# Antibody Fv substitutions against elongation factor Tu

Target, elongation factor Tu from Gammaproteobacteria (possibly a single domain): MSFTILAEVEVIKVEHKDCLARFASGARPTISYKGLEVSGSSFASCAINLGDVEEAFPGDKLEIEIGFLNPELHESLMYVGLEFGLYAGPWMIAKGTVSLLSNSI

Starting Fv, numbered sequentially along each chain: VH: QVQLQQPGAELVKPGASVKLSCKASGYDFTKYSMHWVKQRPGRGLEWIGRIYVGRVMIAYNEKFKSKATLQVDKPSSTAYMQLSSLTSEDSAVYYCARDSRPLRSSFAYWGQGTTLTVSS VL: QAVVTQESALTTSPGETVTLTCRSSTGAVTDKHYANWVQEKPDHLFTGLIGGTSNRVPGVPARFSGSLIGDKAALTITGGQTEDEAIYFCALYYRGLDVFGGGTKLTVL

Backbone model:
């Protein structure tokens, strides 16, 4: 099983006309959090799944699944309560906090 | 319609284990969390834990970590809680409750509860 | 461990507005505690009313509302009815863990 997290997120209004990002299942934003820099990069690829919610909009607060391109890296770094940002290019599109981790049985 | 079906009663002996069930219907079982809650007579509610079904991610109340084990069977849409090394302190009504949308509507839909009696 | 505290009992009358409160031992209740309110009626009939501080569960009557008032979460019943006589529990979220309050017995006379 690939390492996955469940996280509380709040979708952020981006006030830039060039930001066309949609916050929807299957979107592939980048994630940044304190401690990720040990990987040699400040950002990493991830994928989001909103469950039964098709799309979320600025101001929405929801719990989502997040999967990772390099799951073993994030498994070694993440913990319940870790705060992170999700980005579309240079723009933060959501803030989040880890609520559950896979393989925590 | 969301429905959570629990057996009405279980009678067990001290020292045994029991596996309480919660059969879900009316929604996609894998998209939500199931919570388990204990209620003793004349007392409040105690949160036991939560299982996010799709990825089987679990959180426990520390008090119950050595007592309770949360499980799911996805094909039958059934959540389970196993209670081990039963004593009279485990006699209670046990509920399953499903979360809802939006964020952290954690106790939106409830089962009818199973009354567990631990008696010699 | 966090302790969640509610009034043990309150009395109201049909048509009156009553407010139940939910206090955290750790400090002020905020939106990050995602207060939930549930109703218990006789013979262990539990119904979710409010989640995430203020979000009414579908099908719950509009007279039930949730909010933050001062440092507490609050459940307000506007124009209470005799069938609202019940025990009301709140639950607060603490970084992956939920904690119930002791419950408030509401009597409607």
């Amino acid at each position: 099983m690939s390492f996955t997290i469940l996280a509380e997120v709040e979708v952020i209004k981006v006030e830039h006309k060039d930001c066309l990002a949609r916050f929807a299942s299957g979107a592939r934003p980048t994630i940044s959090y304190k401690g990720l820099e040990v990987s040699g990069s400040s950002f990493a690829s991830c994928a989001i799944n909103l469950g039964d919610v098709e799309e979320a909009f600025p101001g929405d607060k929801l719990e989502i699944e997040i999967g990772f391109l390099n799951p073993e890296l994030h498994e070694s770094l993440m913990y319940v309560g870790l705060e992170f940002g999700l980005y579309a290019g240079p723009w933060m599109i959501a803030k989040g906090t880890v609520s559950l981790l896979s393989n925590s049985i | 319609q969301v429905q959570l079906q629990q057996p009405g009663a279980e009678l067990v002996k001290p020292g045994a284990s029991v596996k309480l069930s919660c059969k879900a219907s009316g929604y996609d079982f894998t998209k939500y969390s199931m919570h388990w809650v204990k209620q003793r007579p004349g007392r409040g509610l105690e949160w036991i834990g939560r299982i996010y079904v799709g990825r089987v991610m679990i959180a426990y109340n520390e008090k119950f970590k050595s007592k309770a084990t949360l499980q799911v069977d996805k094909p039958s849409s059934t959540a389970y809680m196993q209670l081990s090394s039963l004593t009279s302190e485990d006699s209670a009504v046990y509920y399953c409750a499903r979360d809802s949308r939006p964020l952290r509507s954690s106790f939106a839909y409830w089962g009818q509860g199973t009354t567990l009696t631990v008696s010699s | 461990q966090a302790v969640v505290t509610q009034e043990s009992a309150l009395t109201t009358s049909p048509g009156e507005t009553v407010t139940l409160t939910c206090r955290s031992s750790t400090g002020a209740v905020t939106d990050k505690h995602y207060a939930n309110w549930v109703q218990e009626k006789p013979d262990h009939l539990f119904t979710g009313l409010i989640g995430g501080t203020s979000n009414r569960v579908p099908g719950v009557p509009a007279r039930f509302s949730g909010s933050l008032i001062g440092d507490k979460a609050a459940l307000t019943i506007t124009g209470g009815q005799t069938e609202d006589e019940a025990i009301y529990f709140c639950a607060l979220y603490y970084r992956g863990l939920d904690v119930f309050g002791g419950g408030t017995k509401l009597t409607v006379l």

All structures and binding effects described here are computed, and none has been measured.

## The VH loops

The first candidate is VH A59M, in CDR-H2, where Ala59 only grazes target Leu100. Carrying A59M, the binder is predicted to bind about as well as the starting design, which remains the reference. The methionine reaches target Val80 and Leu100, so there appears to be room here, but filling it brings no evident gain.

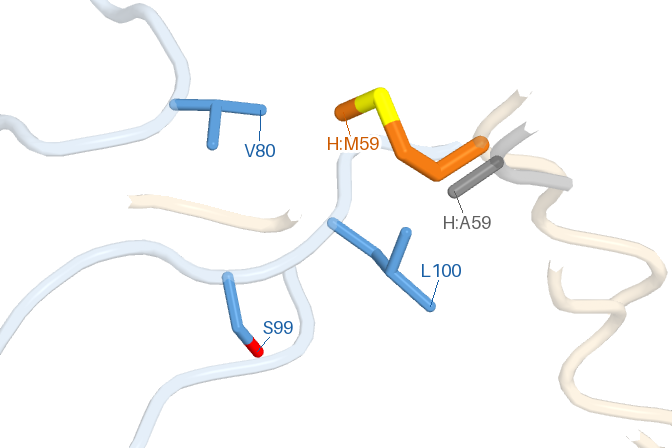
VH A59M beside target Val80, Ser99 and Leu100, with the old side chain gray, the new one orange and target residues blue. In every panel, a dashed line is a polar contact in that particular model; the text counts only contacts that most of the models share.

The next candidate combines VH V56D/R104L with VL K32R/R95N. VH Arg104, in CDR-H3, lies against target Glu8 and forms a salt bridge with Glu63, while the other three residues make little or no contact. In our computational screen, the combination is predicted to weaken binding greatly. No reliable complex emerges. Leucine cannot keep the salt bridge, a plausible cost, though any of the substitutions could contribute.

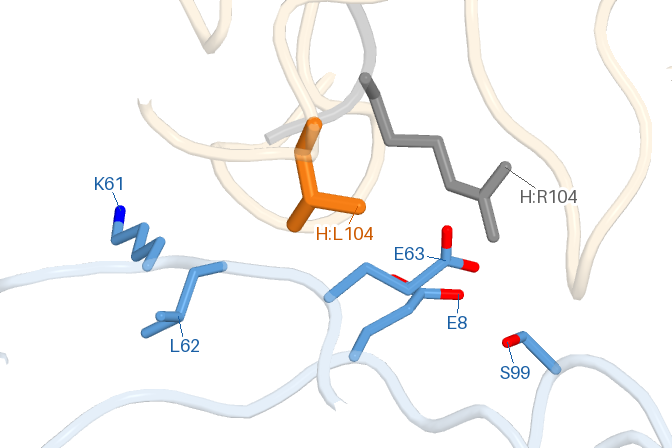
VH R104L with target Glu8, Lys61, Leu62, Glu63 and Ser99.

VH Y32N/L103D replaces Tyr32, which hydrogen-bonds to target Asp52, and Leu103, which rests on target Glu8, Lys61, Leu62 and Glu63. Modelled with the target, this variant is seemingly a much weaker binder. Neither new residue holds a contact, and VH Arg104 loses its partners too, although VL Arg95 finds target Glu83. An aspartate facing two glutamates would probably be repelled, which may help explain the rearrangement.

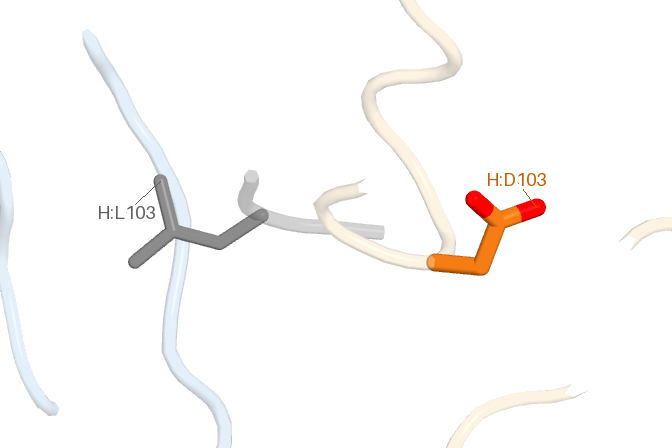
VH L103D, with the old binder laid onto the new pose and no target residue near enough to draw.

VH S33R changes a CDR-H1 serine that has no lasting contact with the target. With S33R in place, the binder is predicted to fall far short of the reference. The model settles on no dependable pose, so contacts offer no explanation. One possibility is crowding of positive charge, since VH Arg50 and Arg104 already share nearby target Glu63.

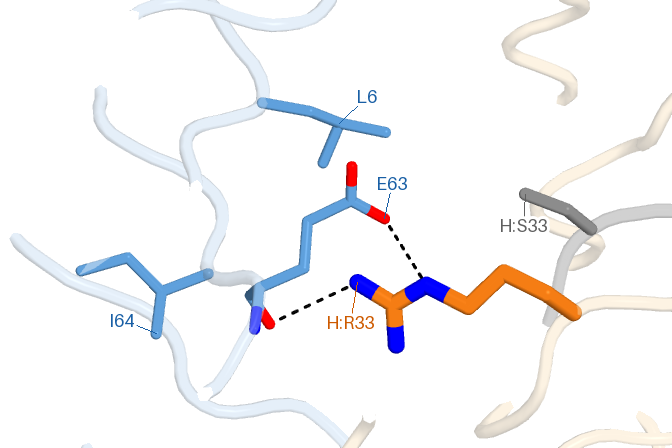
VH S33R near target Leu6, Glu63 and Ile64.

## CDR-L3 and the neighbouring VH contacts

VL G96I adds a branched side chain to CDR-L3, where Gly96 just brushes target Ser99. Carrying it, the binder is expected to bind worse than the reference. Ile96 does pack against target Val80, so the contacts do not explain the decline. The loop may need the backbone freedom of glycine.

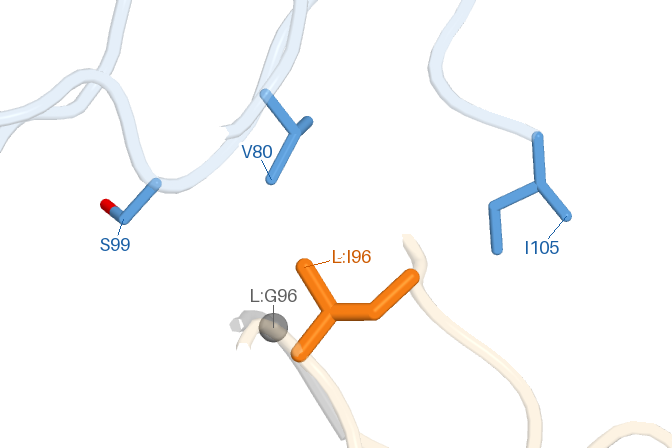
VL G96I with target Val80, Ser99 and Ile105.

VH R50M/M57D/R101K comes together with VL R95V. VH Arg50 pairs with target Glu63 and touches Leu100, and VH Met57 spreads over target Thr4, Ile5, Leu100, Leu101 and Ser102. The other two arginines are peripheral. The screen predicts a large loss of binding, and the binder cannot be placed with confidence. Removing a salt bridge and putting a carboxylate on a largely nonpolar patch are both likely costs.

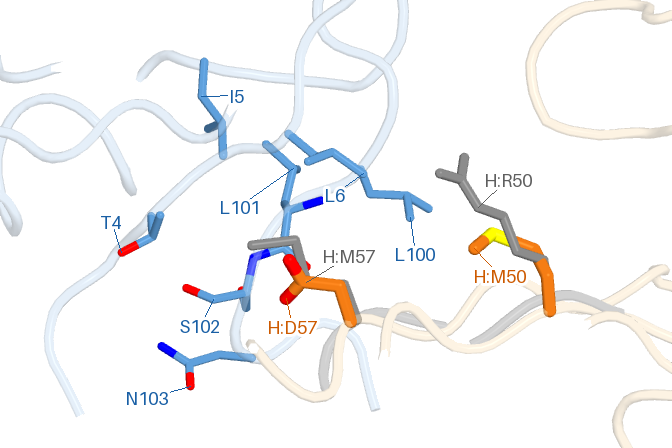
VH M57D/R50M, laid onto the earlier pose, with target Thr4 to Leu6 and Leu100 to Asn103.

Next, VH K31F/Y52H is paired with VL D31E/G96L. Of the original residues, only VH Tyr52 is closely engaged, packing against target Leu6 and Glu65 and hydrogen-bonding to the latter. In the model, this variant is seemingly far weaker, with no well-defined pose. Histidine may be too short to stand in for tyrosine, and VL Gly96 is again replaced by something bulky.

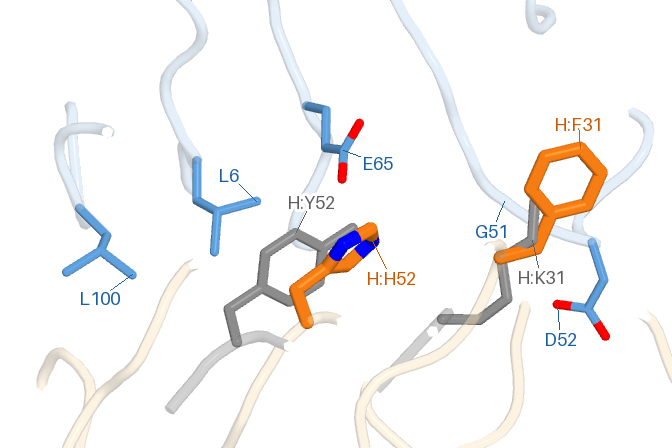
VH Y52H/K31F with target Leu6, Gly51, Asp52, Glu65 and Leu100.

VH Y32E/R50H/L103I/R104G alters the tyrosine bonded to target Asp52, both arginines paired with target Glu63, and the leucine lying along that strand. With these in place, the binder appears to underperform the reference by a wide computed margin. Its position becomes uncertain. The candidate strips positive charge from an acidic site and adds a glutamate near Asp52, so poorer charge matching is a reasonable inference.

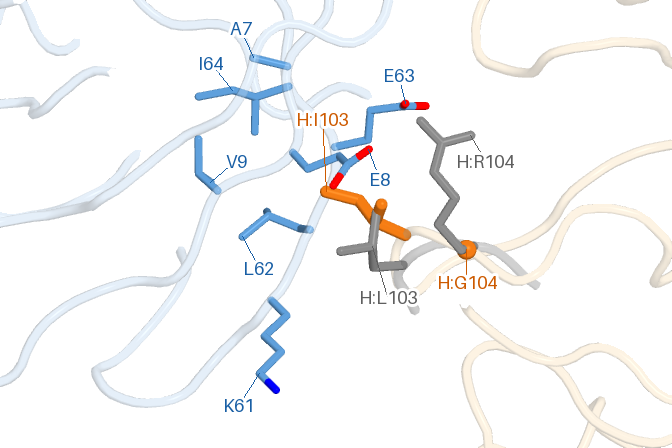
VH L103I/R104G, laid onto the earlier pose, with target Ala7 to Val9 and Lys61 to Ile64.

## Around target Glu65 and Asp52

VH G54R changes a CDR-H2 glycine with no regular target contact. Carrying G54R, the binder is predicted to bind better, and it becomes the reference. Arg54 forms a salt bridge with target Glu65, already a partner of VH Tyr52 and Arg55 in the starting design. As this is the only substitution, the gain belongs to it, probably because the long side chain reaches the carboxylate without sacrificing an existing anchor.

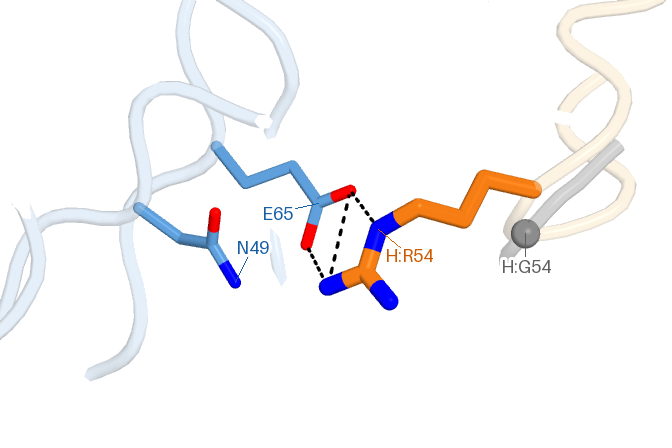
VH G54R with target Asn49 and Glu65.

The following candidate is VH R101Q/L103F with VL Y93V/R95E. In the current reference, VH Arg101 pairs with target Asp52 and VH Leu103 lies along Glu8 and Lys61 to Glu63. VL Tyr93 hydrogen-bonds to target Glu8, and VL Arg95 to the backbone of Gly81. Our screen predicts sharply weaker binding, and no trustworthy complex forms. Several polar contacts go at once and the binder becomes more negative, so no single cause can be assigned.

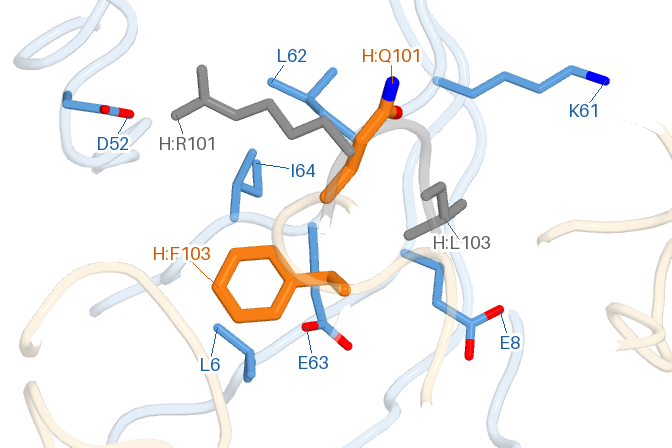
VH L103F/R101Q, laid onto the earlier pose, with target Leu6, Glu8, Asp52 and Lys61 to Ile64.

## The target strand around Glu63

VH S33R/R101Y/R104W is combined with VL D98Y. VH Arg101 and Arg104 form salt bridges with target Asp52 and Glu63 respectively, while VH Ser33 and VL Asp98 have no stable contacts. Modelled in complex with the target, the variant is seemingly a stronger binder, and it takes over as the reference.

VH Arg33 now binds both the carboxylate and the backbone of target Glu63. VH Trp104 covers target Glu8 and Lys61 to Glu63, and VH Tyr101 rests on Val53, while VL Tyr98 stays unengaged. VH Asp99 also no longer sits close to the like charge of Glu63. S33R alone was strongly unfavorable, so context matters. Perhaps removing Arg104 frees Glu63 for Arg33, although no candidate isolates that exchange.

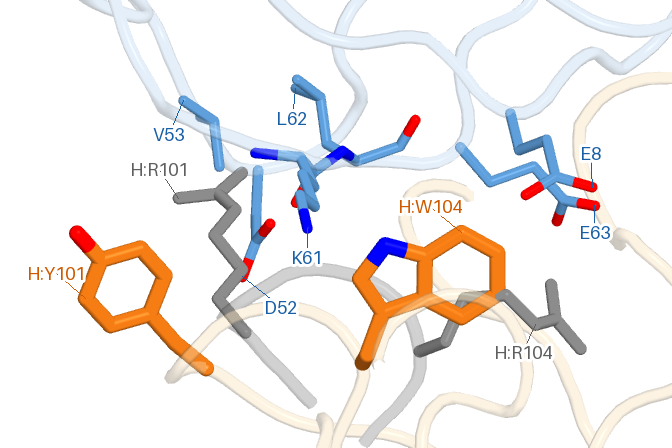
VH R104W/R101Y, with the old binder laid onto the new pose, near target Glu8, Asp52, Val53 and Lys61 to Glu63.

VH W104H with VL R95H replaces that tryptophan and an arginine lying against target Gly81. With both histidines in place, the binder is predicted to underperform the reference. VH His104 keeps target Leu62 and Glu63, bonding to the latter's backbone, but loses Glu8 and Lys61. VL His95 makes only glancing contacts. VH Arg33 also gives up its backbone bond, and VL Lys32 its salt bridge to Glu8. The smaller ring may cover too little of the strand, though the VL substitution could share responsibility.

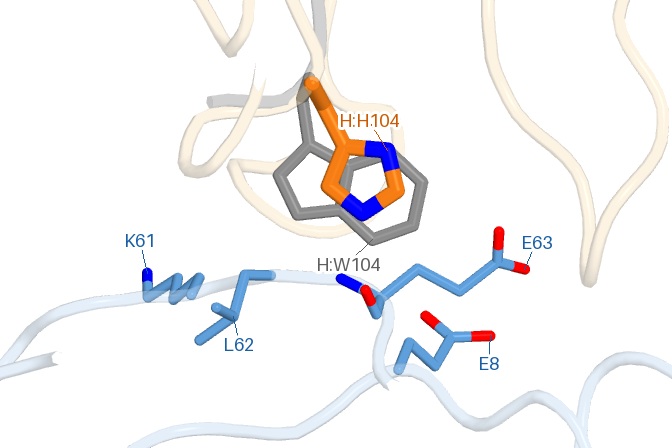
VH W104H with target Glu8, Lys61, Leu62 and Glu63.

VH R33L/R50K/A59I with VL G96N changes both arginines now holding target Glu63, the alanine against Leu100 and the glycine near Ser99. Carrying this set, the binder is expected to bind far worse, and its pose is unresolved. Leucine cannot pair with a carboxylate, and lysine keeps the charge but offers fewer hydrogen-bonding options than arginine, so a loosened hold on Glu63 is plausible.

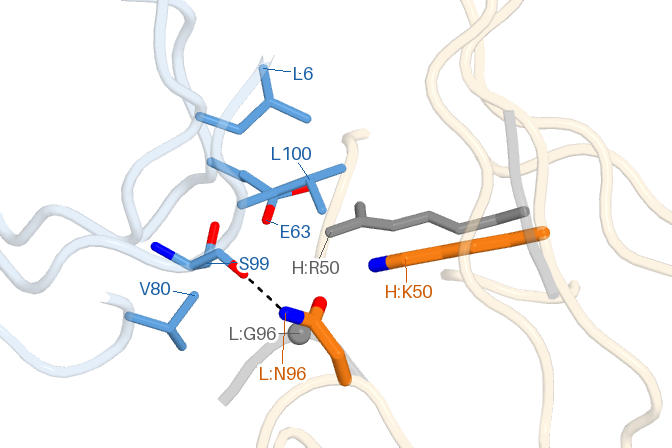
VH R50K and VL G96N with target Leu6, Glu63, Val80, Ser99 and Leu100.

## Target Glu8 and the N terminus

VH A108L comes with VL K32R. VH Ala108 has no persistent target contact, and VL Lys32, in CDR-L1, forms a salt bridge with target Glu8. The screen predicts that the pair strengthens binding, making this the new reference. VL Arg32 keeps the salt bridge, packs against Glu8 and hydrogen-bonds to target Thr97. VH Ser100 and the Tyr101 backbone gain bonds to target Asp52, while VH Tyr32 loses its own. Arginine's broad guanidinium group suits bridging two partners, but VH Leu108, though it stays off the target, could help by shaping CDR-H3.

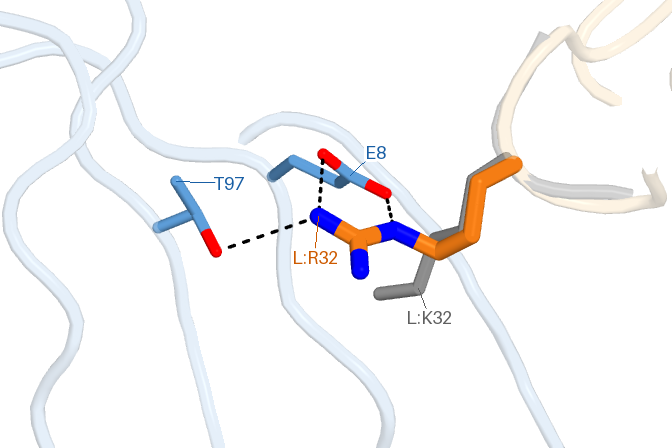
VL K32R with target Glu8 and Thr97.

In VH R50W/R55V/Y101P/W104D, every original residue is engaged. Arg50 pairs with target Glu63, and Arg55 ties together target Ser2, Thr4 and Glu65. Tyr101 bonds to Asp52 through its backbone, and Trp104 covers Glu8 and Lys61 to Glu63. The modelled variant is seemingly a far weaker binder, without a convincing pose. Likely costs include the lost salt bridges, proline's lack of a backbone NH, and an aspartate between glutamates.

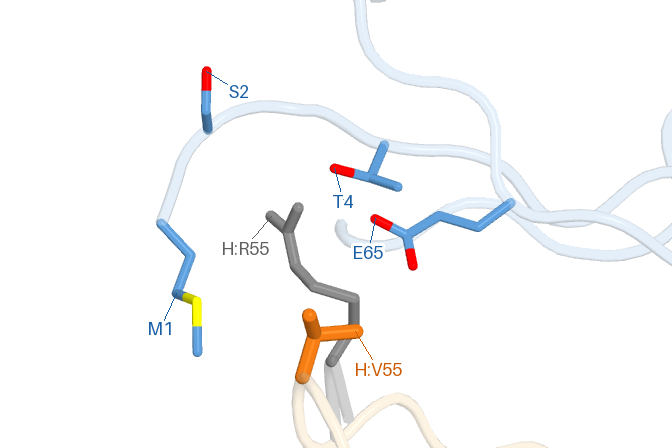
VH R55V, laid onto the earlier pose, with target Met1, Ser2, Thr4 and Glu65.

VH R54N/R55K/S100R with VL Y93G replaces both arginines on target Glu65, the serine bonded to Asp52, and a VL tyrosine now only loosely in contact. With these in place, the binder is predicted to trail the reference badly, and no credible complex is found. Asparagine gives up a salt bridge, lysine may not reproduce the bonds of Arg55, and arginine may be too large for the serine's place.

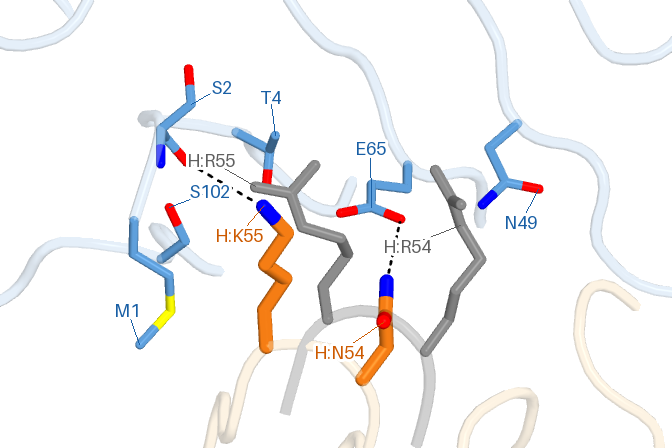
VH R55K/R54N with target Met1, Ser2, Thr4, Asn49, Glu65 and Ser102.

## The interface as a whole

The best design carries VH S33R/G54R/R101Y/R104W/A108L and VL K32R/D98Y. It is predicted to bind far better than the start, with a confidently modelled interface.

Final Fv: VH: QVQLQQPGAELVKPGASVKLSCKASGYDFTKYRMHWVKQRPGRGLEWIGRIYVRRVMIAYNEKFKSKATLQVDKPSSTAYMQLSSLTSEDSAVYYCARDSYPLWSSFLYWGQGTTLTVSS VL: QAVVTQESALTTSPGETVTLTCRSSTGAVTDRHYANWVQEKPDHLFTGLIGGTSNRVPGVPARFSGSLIGDKAALTITGGQTEDEAIYFCALYYRGLYVFGGGTKLTVL

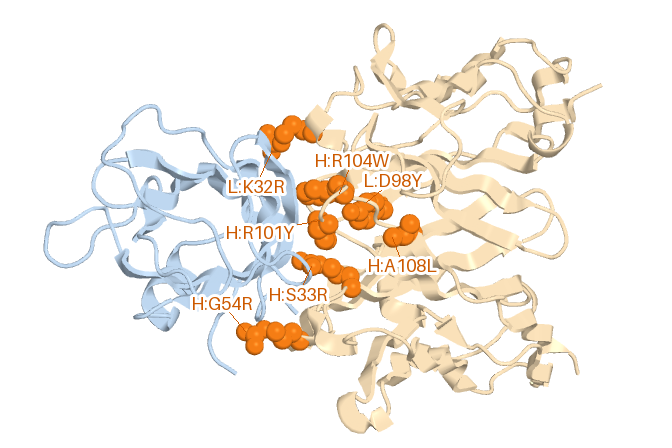
The final complex, with the target pale blue, the binder pale orange and side chains that differ from the start as orange spheres.

The predictions favor arginines aimed at the target's glutamates: VH Arg33 and Arg50 at Glu63, VH Arg54 and Arg55 at Glu65, and VL Arg32 at Glu8. Tyrosines at VH 52 and VL 34 add hydrogen bonds to Glu65 and Glu8. Target Asp52 takes neutral donors from VH Ser100 and nearby backbone. The favored packing comes from large aromatics at VH 101 and 104 along the Lys61 to Glu63 strand, and a flexible nonpolar VH Met57 over target Thr4 to Leu6 and Leu100 to Ser102.

The predictions argue against acidic residues facing these surfaces, smaller side chains at VH 104, and replacing several anchors at once, though that evidence comes from combined substitutions. Single substitutions show no predicted benefit from methionine at VH 59 and a cost for isoleucine at VL 96. Positive charge also needs the right setting, since VH Arg33 is favored only as part of a set that reworks CDR-H3.